User: The target is a Rieske (2Fe-2S) protein from Alphaproteobacteria.

Target sequence: MSAATRYDVCAAEEVRVGALTPVPFGRATLVLTRLPCGSLRALAGRCPHQGAALQFGCVTGLMEGECDGAIAESRAGEVLRCPWHGFEFDLASGEPVVAPPAARRMRLRFFDVSEEAGRVIVSK

Starting minibinder: SKKRYRIGRLHIILPDDKEPSEEDVKKFLKSFGIKVKKIKTKKDKKGKFYLVKAEDGDYYAVRKKNQ

In silico complex, binder last:
């Protein structure tokens, strides 16, 4: 196993909270985003369920219900929704939010990422 | 303060001219291993959706994928 290779993939200003930024990464596509706290995330661009292109998904909050039937959204900017059937993943951890049995073991694949001198650096 | 429960969101894919019935939703969810315990219609700014309580206790909101 060799040491990780570092790739300069884009300007840091291109990666915004609540948005999904696709960047080339060899033959694949990475998707970059920021959590509301400002922390970067770099993830493999294909949904672990059926391979949907995550760049066409959206970043949302968490849908919640109460006993009285009220429905609300919390944790804005913290959930990634897959563009096909809408499977939801926690952007901080990569874990499914509410996983149907078919998706319980699925999670986002992250790459190590840092911000250096205004650039986004991804390690492979 | 009331305890909140998470609602997993799913899109059902149907032909443009078909609106999902309760049976369409149950069949769709069964394909993901979800057995419906309770189902009711709800409406919000985006339109109609089904709120589902599964036998395993999880909740889902199912609406038609916009085409």
């Amino acid at each position: 196993m060799s040491a990780a290779t570092r790739y300069d993939v884009c300007a840091a200003e291109e990666v915004r909270v609540g948005a999904l930024t696709p960047v080339p990464f060899g033959r694949a596509t990475l998707v970059l985003t920021r959590l509301p706290c400002g922390s970067l995330r770099a993830l493999a661009g294909r949904c672990p369920h059926q391979g949907a292109a995550l760049q066409f998904g959206c970043v949302t909050g968490l849908m919640e219900g109460e006993c009285d039937g009220a429905i609300a959204e919390s944790r804005a900017g913290e959930v990634l929704r897959c563009p096909w059937h809408g499977f939801e993943f926690d952007l901080a951890s990569g874990e499914p939010v509410v996983a149907p049995p078919a998706a319980r073991r699925m999670r986002l694949r992250f790459f190590d990422v840092s911000e250096e001198a205004g650039r986004v650096i991804v390690s492979k | 303060s009331k305890k909140r429960y998470r609602i997993g969101r799913l899109h059902i894919i149907l032909p443009d001219d078909k609106e999902p019935s309760e049976e369409d939703v149950k069949k769709f969810l069964k394909s993901f291993g979800i057995k419906v315990k309770k189902i009711k219609t709800k409406k919000d700014k985006k339109g109609k959706f089904y709120l589902v309580k599964a036998e395993d206790g999880d909740y889902y909101a199912v609406r038609k994928k916009n085409q």

All structures and binding outcomes here are computed predictions, not laboratory measurements. What do R6K and F32L do to the binder?

Expert: They are predicted to improve binding, and this mutant becomes the current lead. In the binder's first helix, Leu32 keeps phenylalanine's contacts with target Phe87 and Pro100, leaves His85, and gains packing and a backbone hydrogen bond with Ala102. On the first strand, Lys6 still touches target Val98, adds Leu62 and avoids arginine's close approach to the positive Arg75. Either a better fit or less repulsion could be responsible.

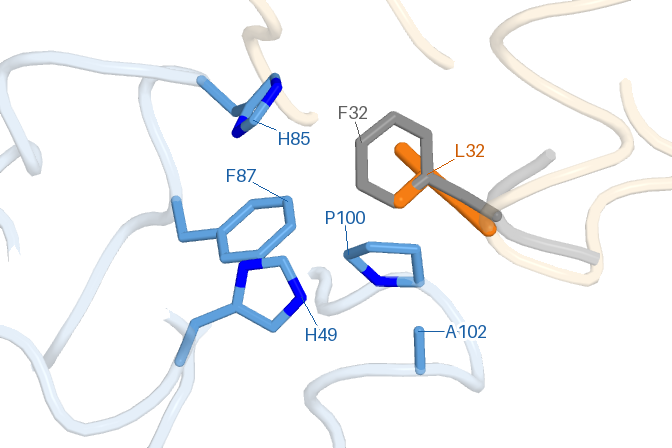
F32L near target Phe87, Pro100 and Ala102, with the old side chain gray, the new one orange and target residues blue. These views use one predicted model apiece and draw its polar contacts as dashes; the text follows the consensus of the predictions, so the two can differ.

User: What about Y5R and K6P?

Expert: The mutant ranks about the same, so the current lead stays. Binder Arg5 loses tyrosine's packing against target Gly65 and Glu66 but retains the backbone hydrogen bond to Gly65. Binder Pro6 touches target Leu62 and Val98 as lysine does, which may preserve enough of the strand's grip.

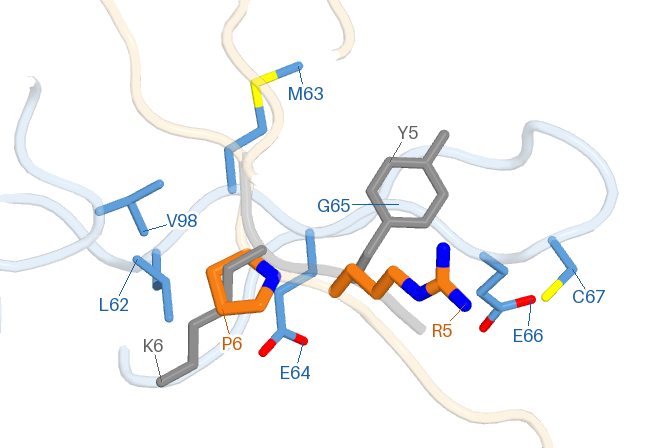
K6P and Y5R beside target Leu62, Gly65, Glu66 and Val98.

User: How do K2H, Y5K and Y60L fare?

Expert: They are expected to hurt. Near the binder's N-terminus, His2 lacks lysine's salt bridges to target Glu66 and Asp68, Lys5 loses the ring's packing, and binder Arg4 also lets go of Glu66. On the fifth strand, position 60 trades target Pro100 for Met63. A looser hold on the acidic patch may outweigh the contacts gained elsewhere.

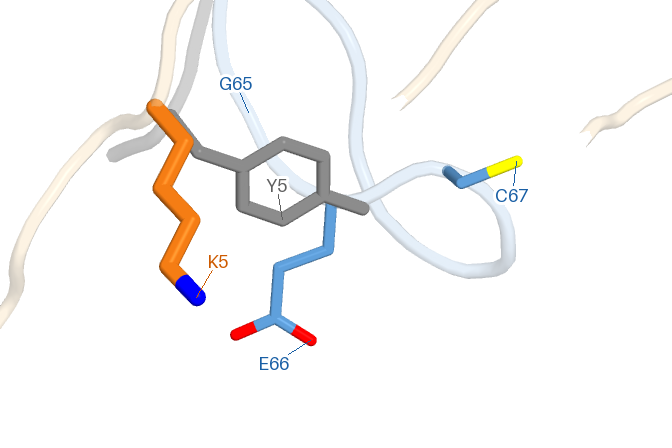
Y5K with target Gly65, Glu66 and Cys67.

User: And G8V, R9M and G33L?

Expert: This mutant ranks far worse and cannot be placed reliably on the target. In the current lead, Arg9 on the second strand forms a salt bridge with target Glu88 and hydrogen bonds with Thr60 and the Gly61 backbone. Methionine's side chain can supply none of these. Both binder glycines only graze the target, but enlarging them could also contribute.

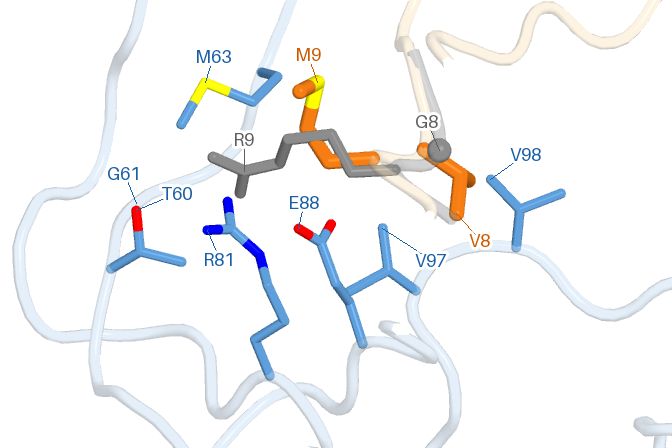
R9M and G8V among target Thr60, Gly61, Glu88 and Val98.

User: What happens with I7L and K65S?

Expert: The modelled interaction gets much weaker. In the loop after the binder's first strand, Leu7 keeps its backbone bond and packing with target Met63 but exchanges Glu64 and Gly65 for Ile71, suggesting that side-chain branching matters. In the binder's tail, Ser65 loses lysine's hydrogen bond to the target Pro83 backbone and its contact with Trp84.

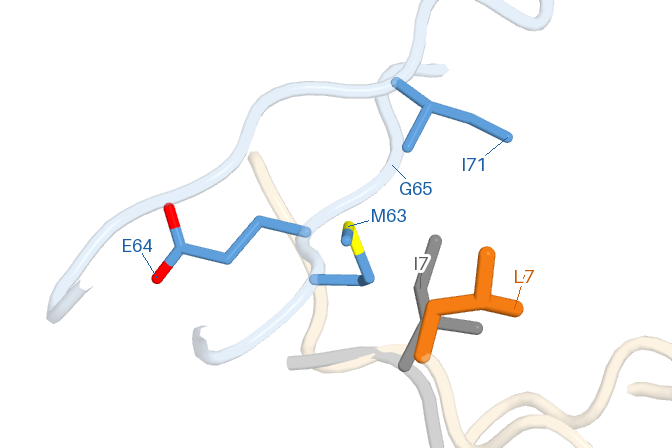
I7L beside target Met63, Glu64, Gly65 and Ile71.

User: What of R9M, F28L, L32D and G33D?

Expert: They are predicted to impair binding severely, leaving no trustworthy pose. The binder gives up Arg9's polar side chain and the helix's Phe28 ring, which rests on target His85. Asp32 puts a charge where leucine meets target Phe87 and Pro100, probably a poor match for that nonpolar surface.

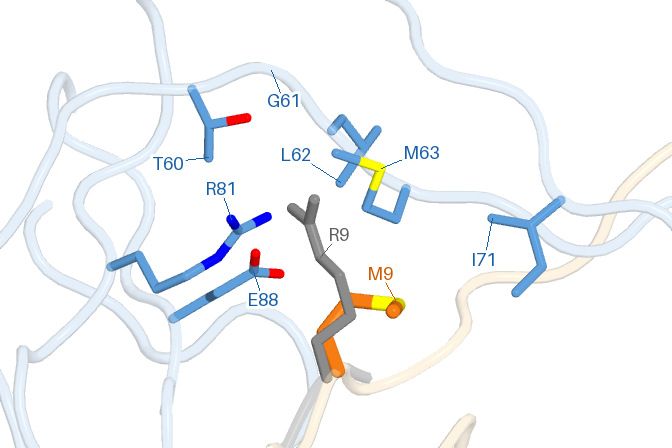
R9M near target Thr60, Gly61, Arg81 and Glu88.

User: How about R9L with F49I?

Expert: The pair ranks far worse. Binder Leu9 still touches target Arg81 and bonds to Glu88 through its backbone, but the salt bridge and the bonds to Thr60 and Gly61 vanish. Target Met63 also loses packing from binder positions 9 and 61, while Ile49 on the fourth strand scarcely reaches it. Both polar and hydrophobic losses probably count.

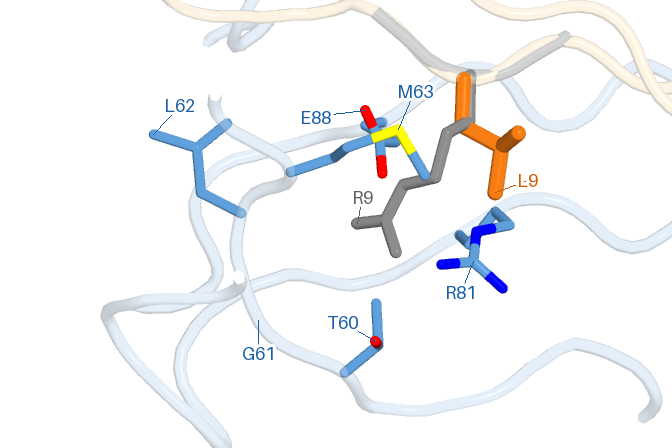
R9L with target Thr60, Met63, Arg81 and Glu88.

User: What do K3H, Y5F and I34V do?

Expert: They are expected to help, and the mutant becomes the current lead. Binder Phe5 lies against target Gly65 and Glu66 as tyrosine does, so the hydroxyl seems dispensable. In the binder's loops, His3 remains peripheral and Val34 keeps target Pro100, while Lys2 loses its salt bridge to target Asp68. These contacts do not explain the gain.

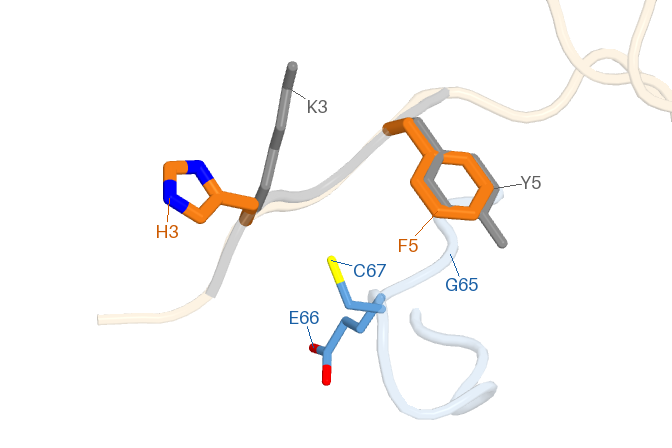
Y5F and K3H alongside target Gly65, Glu66 and Cys67.

User: And F5L with H11E?

Expert: The modelled interaction gets weaker. Glu11, on the binder's second strand, keeps target His85 and adds a salt bridge to Arg81. However, binder Leu5 loses the ring's packing, and binder Lys2, Arg9 and Lys65 lose target Glu66, Thr60 and Trp84, respectively. New charge pairing apparently cannot compensate.

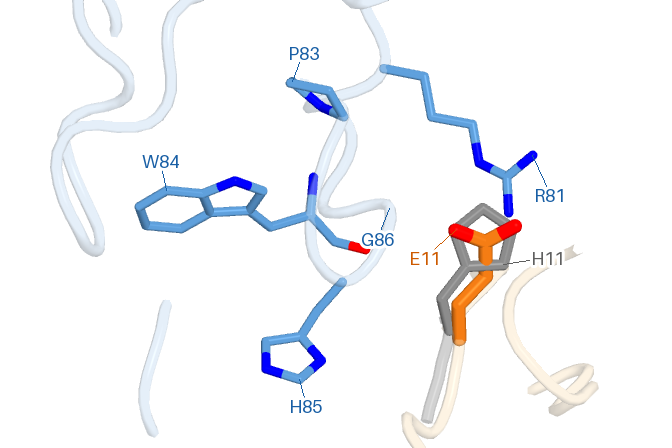
H11E near target Arg81 and His85.

User: What comes of R4Y and L32W?

Expert: They are expected to hurt badly, and no dependable complex emerges. Tyrosine cannot reproduce the salt bridges from Arg4, on the binder's first strand, to target Glu64 and Glu66. Tryptophan may also be too bulky for leucine's place against target Phe87, Pro100 and Ala102.

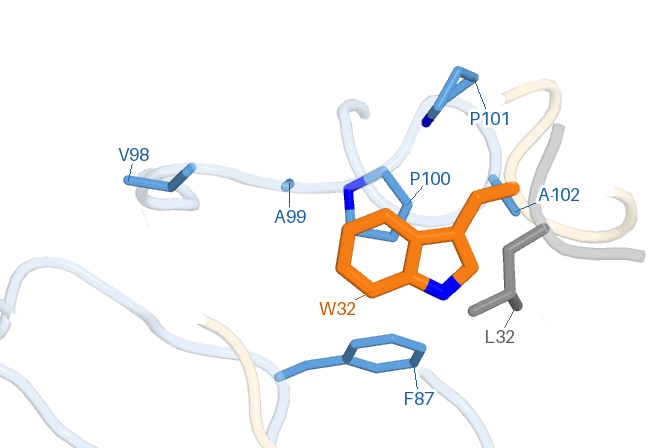
L32W overlaid on the current lead's pose, near target Phe87, Pro100 and Ala102.

User: What about H11Q, K53Q, D58T and R63E?

Expert: This mutant ranks better and is now the current lead. On the binder's fifth strand, Glu63 forms a salt bridge with target Arg81 where arginine has no lasting contact, while Thr58 gives up aspartate's bridge to target Arg104. Binder Gln11 preserves the backbone bond and packing with target His85, and Gln53 stays off the interface. Binder Ile13 and Lys42 also gain contacts with target His85 and Gly69, respectively. The new charge pair plausibly contributes, though its effect is not isolated.

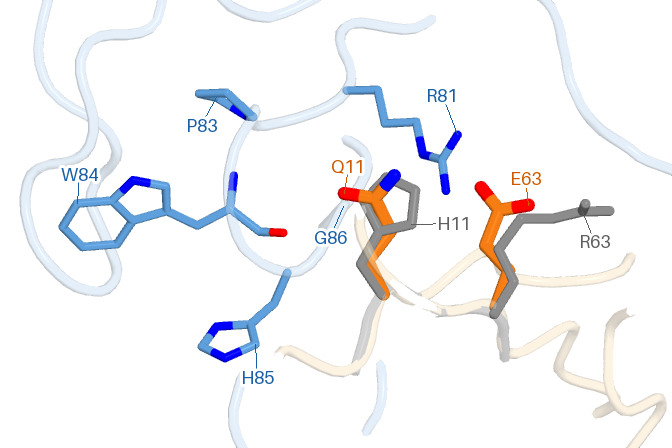
H11Q and R63E beside target Arg81 and His85.

User: How do H3F, I7M and L32I fare?

Expert: They are predicted to impair binding sharply. Binder Met7 holds target Met63 but loses Glu64 and Gly65. Binder Phe3 keeps the backbone bond that histidine now makes with target Cys67, without its packing, and Ile32 retains leucine's partners. Binder Arg9's backbone bond moves from target Glu88 to Arg81, so this segment may sit differently.

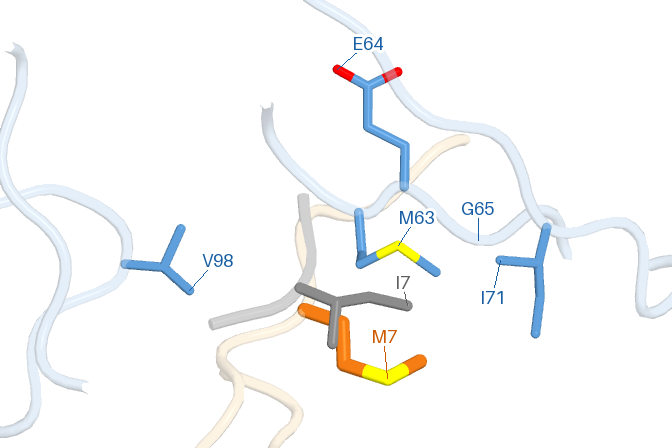
I7M with target Met63, Glu64 and Gly65.

User: And K6E, I7T, I13Y and K65I?

Expert: The mutant ranks far worse. Binder Glu6 loses target Val98, and the smaller Thr7 loses target Glu64 and Gly65. In the binder's loops, Tyr13 swaps packing on target His85 for a hydrogen bond to the Pro83 backbone, while Ile65 releases target Pro83 and Trp84. The widespread loss of packing is a likely cause.

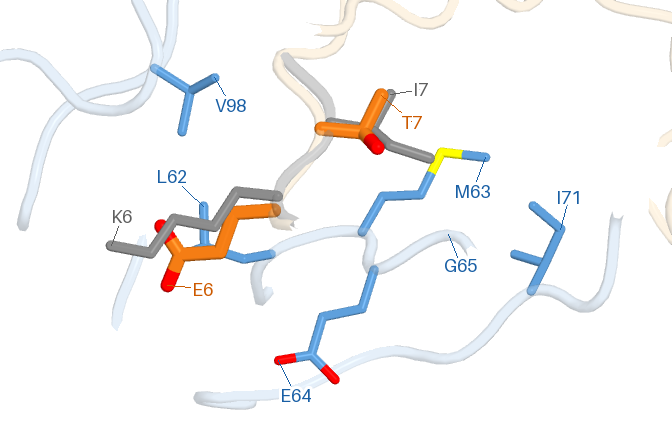
I7T and K6E near target Leu62, Met63, Glu64 and Val98.

User: What happens with F5K, G8K and K42N?

Expert: The modelled interaction gets far weaker, and the binder's placement is uncertain. The mutant removes the ring lying on target Gly65 and Glu66, along with the third-strand lysine that bonds to the target Gly69 backbone. Binder Lys8 may also crowd the space beside target Glu88 and Val98.

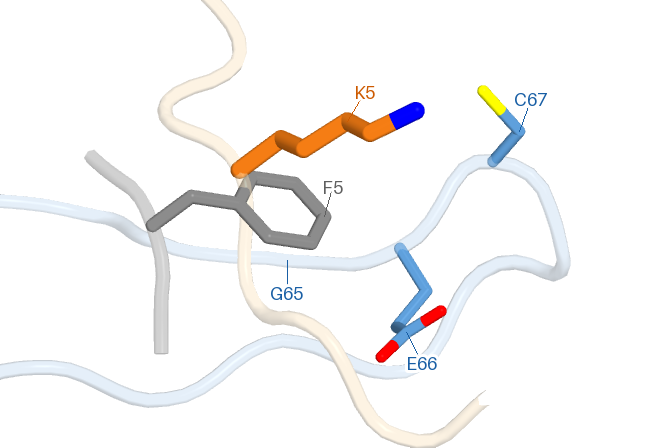
F5K beside target Gly65, Glu66 and Cys67.

User: What do K2N, R4K, Q11N and G33Q do?

Expert: Predicted binding is essentially unchanged, and the current lead is kept. Binder positions 2, 4 and 63 lose their salt bridges. In exchange, binder Asn11 adds hydrogen bonds to target Arg81 and the Trp84 backbone, and Gln33, just past the helix, settles against target Pro101 and Ala102. Gains and losses seem to cancel.

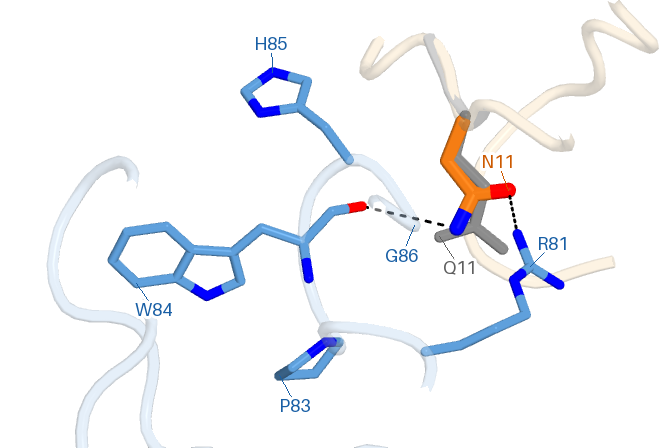
Q11N with target Arg81, Trp84 and His85.

User: How about F5L, R9Q, L10Y and L32F?

Expert: They are expected to hurt greatly, with no credible bound arrangement. Neutral glutamine cannot replace binder Arg9's salt bridge to target Glu88. Binder Leu10, on the second strand, shares target Phe87 and Pro100 with Leu32, so enlarging both to rings may overfill that site.

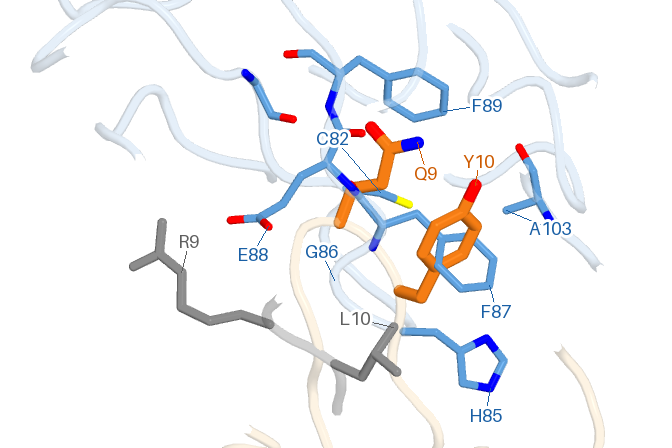
R9Q and L10Y overlaid on the current lead's pose, near target His85, Phe87 and Glu88.

User: What of G8Y, Q11Y and K42R?

Expert: This mutant ranks far worse. Unlike glycine, binder Tyr8 packs broadly, against target Phe87, Glu88 and Val97 through Pro100. Binder Tyr11 adds target Arg81 and Gly86, and Arg42 keeps the bond to target Gly69. Yet binder His3 and Arg9 lose backbone bonds, and Leu10 leaves target Pro100, suggesting that the added bulk displaces its neighbours.

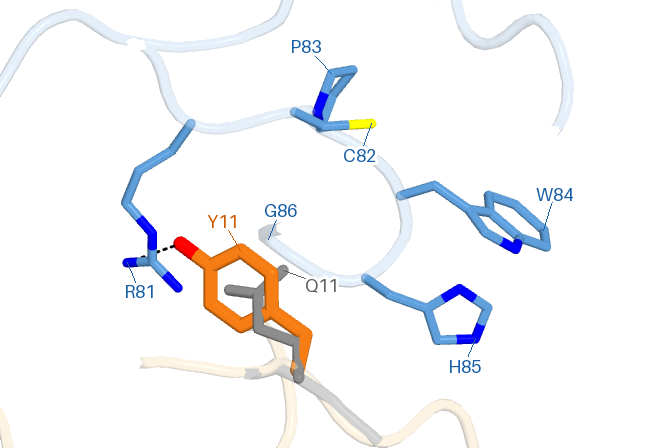
Q11Y near target Arg81, His85 and Gly86.

User: And I7T with V34E?

Expert: The pair is predicted to impair binding greatly. Binder Thr7 again loses target Glu64 and Gly65, and binder Phe49 comes off target Met63. Binder Glu34 keeps target Pro100 and adds Pro101 and a salt bridge to Arg104. The lost packing may dominate, although a charge beside the prolines could carry its own cost.

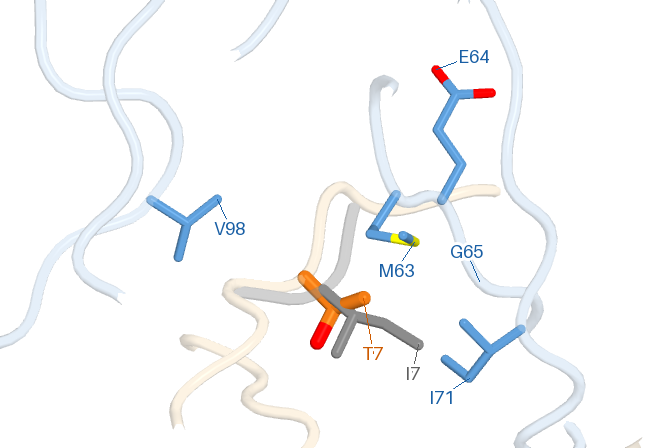
I7T beside target Met63, Glu64 and Gly65.

User: Which design is best overall, and what does this target want?

Expert: The current lead, carrying K3H, Y5F, R6K, H11Q, F32L, I34V, K53Q, D58T and R63E, ranks far better than the start and has a confidently predicted interface.

Final sequence: SKHRFKIGRLQIILPDDKEPSEEDVKKFLKSLGVKVKKIKTKKDKKGKFYLVQAEDGTYYAVEKKNQ

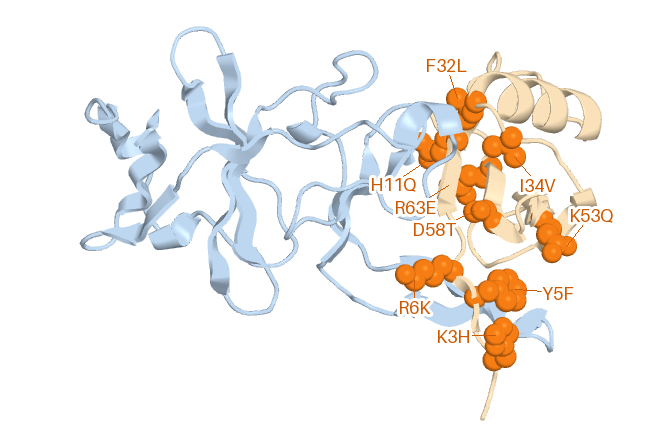
The final complex, with the target pale blue, the binder pale orange and side chains that differ from the start as orange spheres.

The predictions favor backbone pairing from binder positions 3, 5, 7 and 11 to target Cys67, Gly65, Met63 and His85, respectively. At the centre, they favor the binder's branched, nonpolar Ile7 against target Met63 through Gly65, a tiny Gly8, and Arg9 reaching target Thr60, Gly61 and Glu88. Every mutant altering one of these three ranks far worse, although substitutions always come in groups, so individual roles are inferred.

Around that core, the predictions favor leucines at binder positions 10 and 32 against target Phe87 and Pro100, an aromatic ring at position 5, and binder Phe49 on target Met63. Complementary charges suit the edges: binder Lys2 and Arg4 by the target's Glu64 and Glu66 patch, and binder Glu63 by target Arg81. Those salt bridges and the ring at position 5 appear more negotiable than the core. A neutral amide at binder position 11 suits target His85, and binder Lys65 reaches target Pro83 and Trp84.

The predictions argue against bulk at binder position 8, large rings or charge at position 32, and even conservative replacements of Ile7. Extra contacts are not expected to help when they cost the central packing and backbone bonds.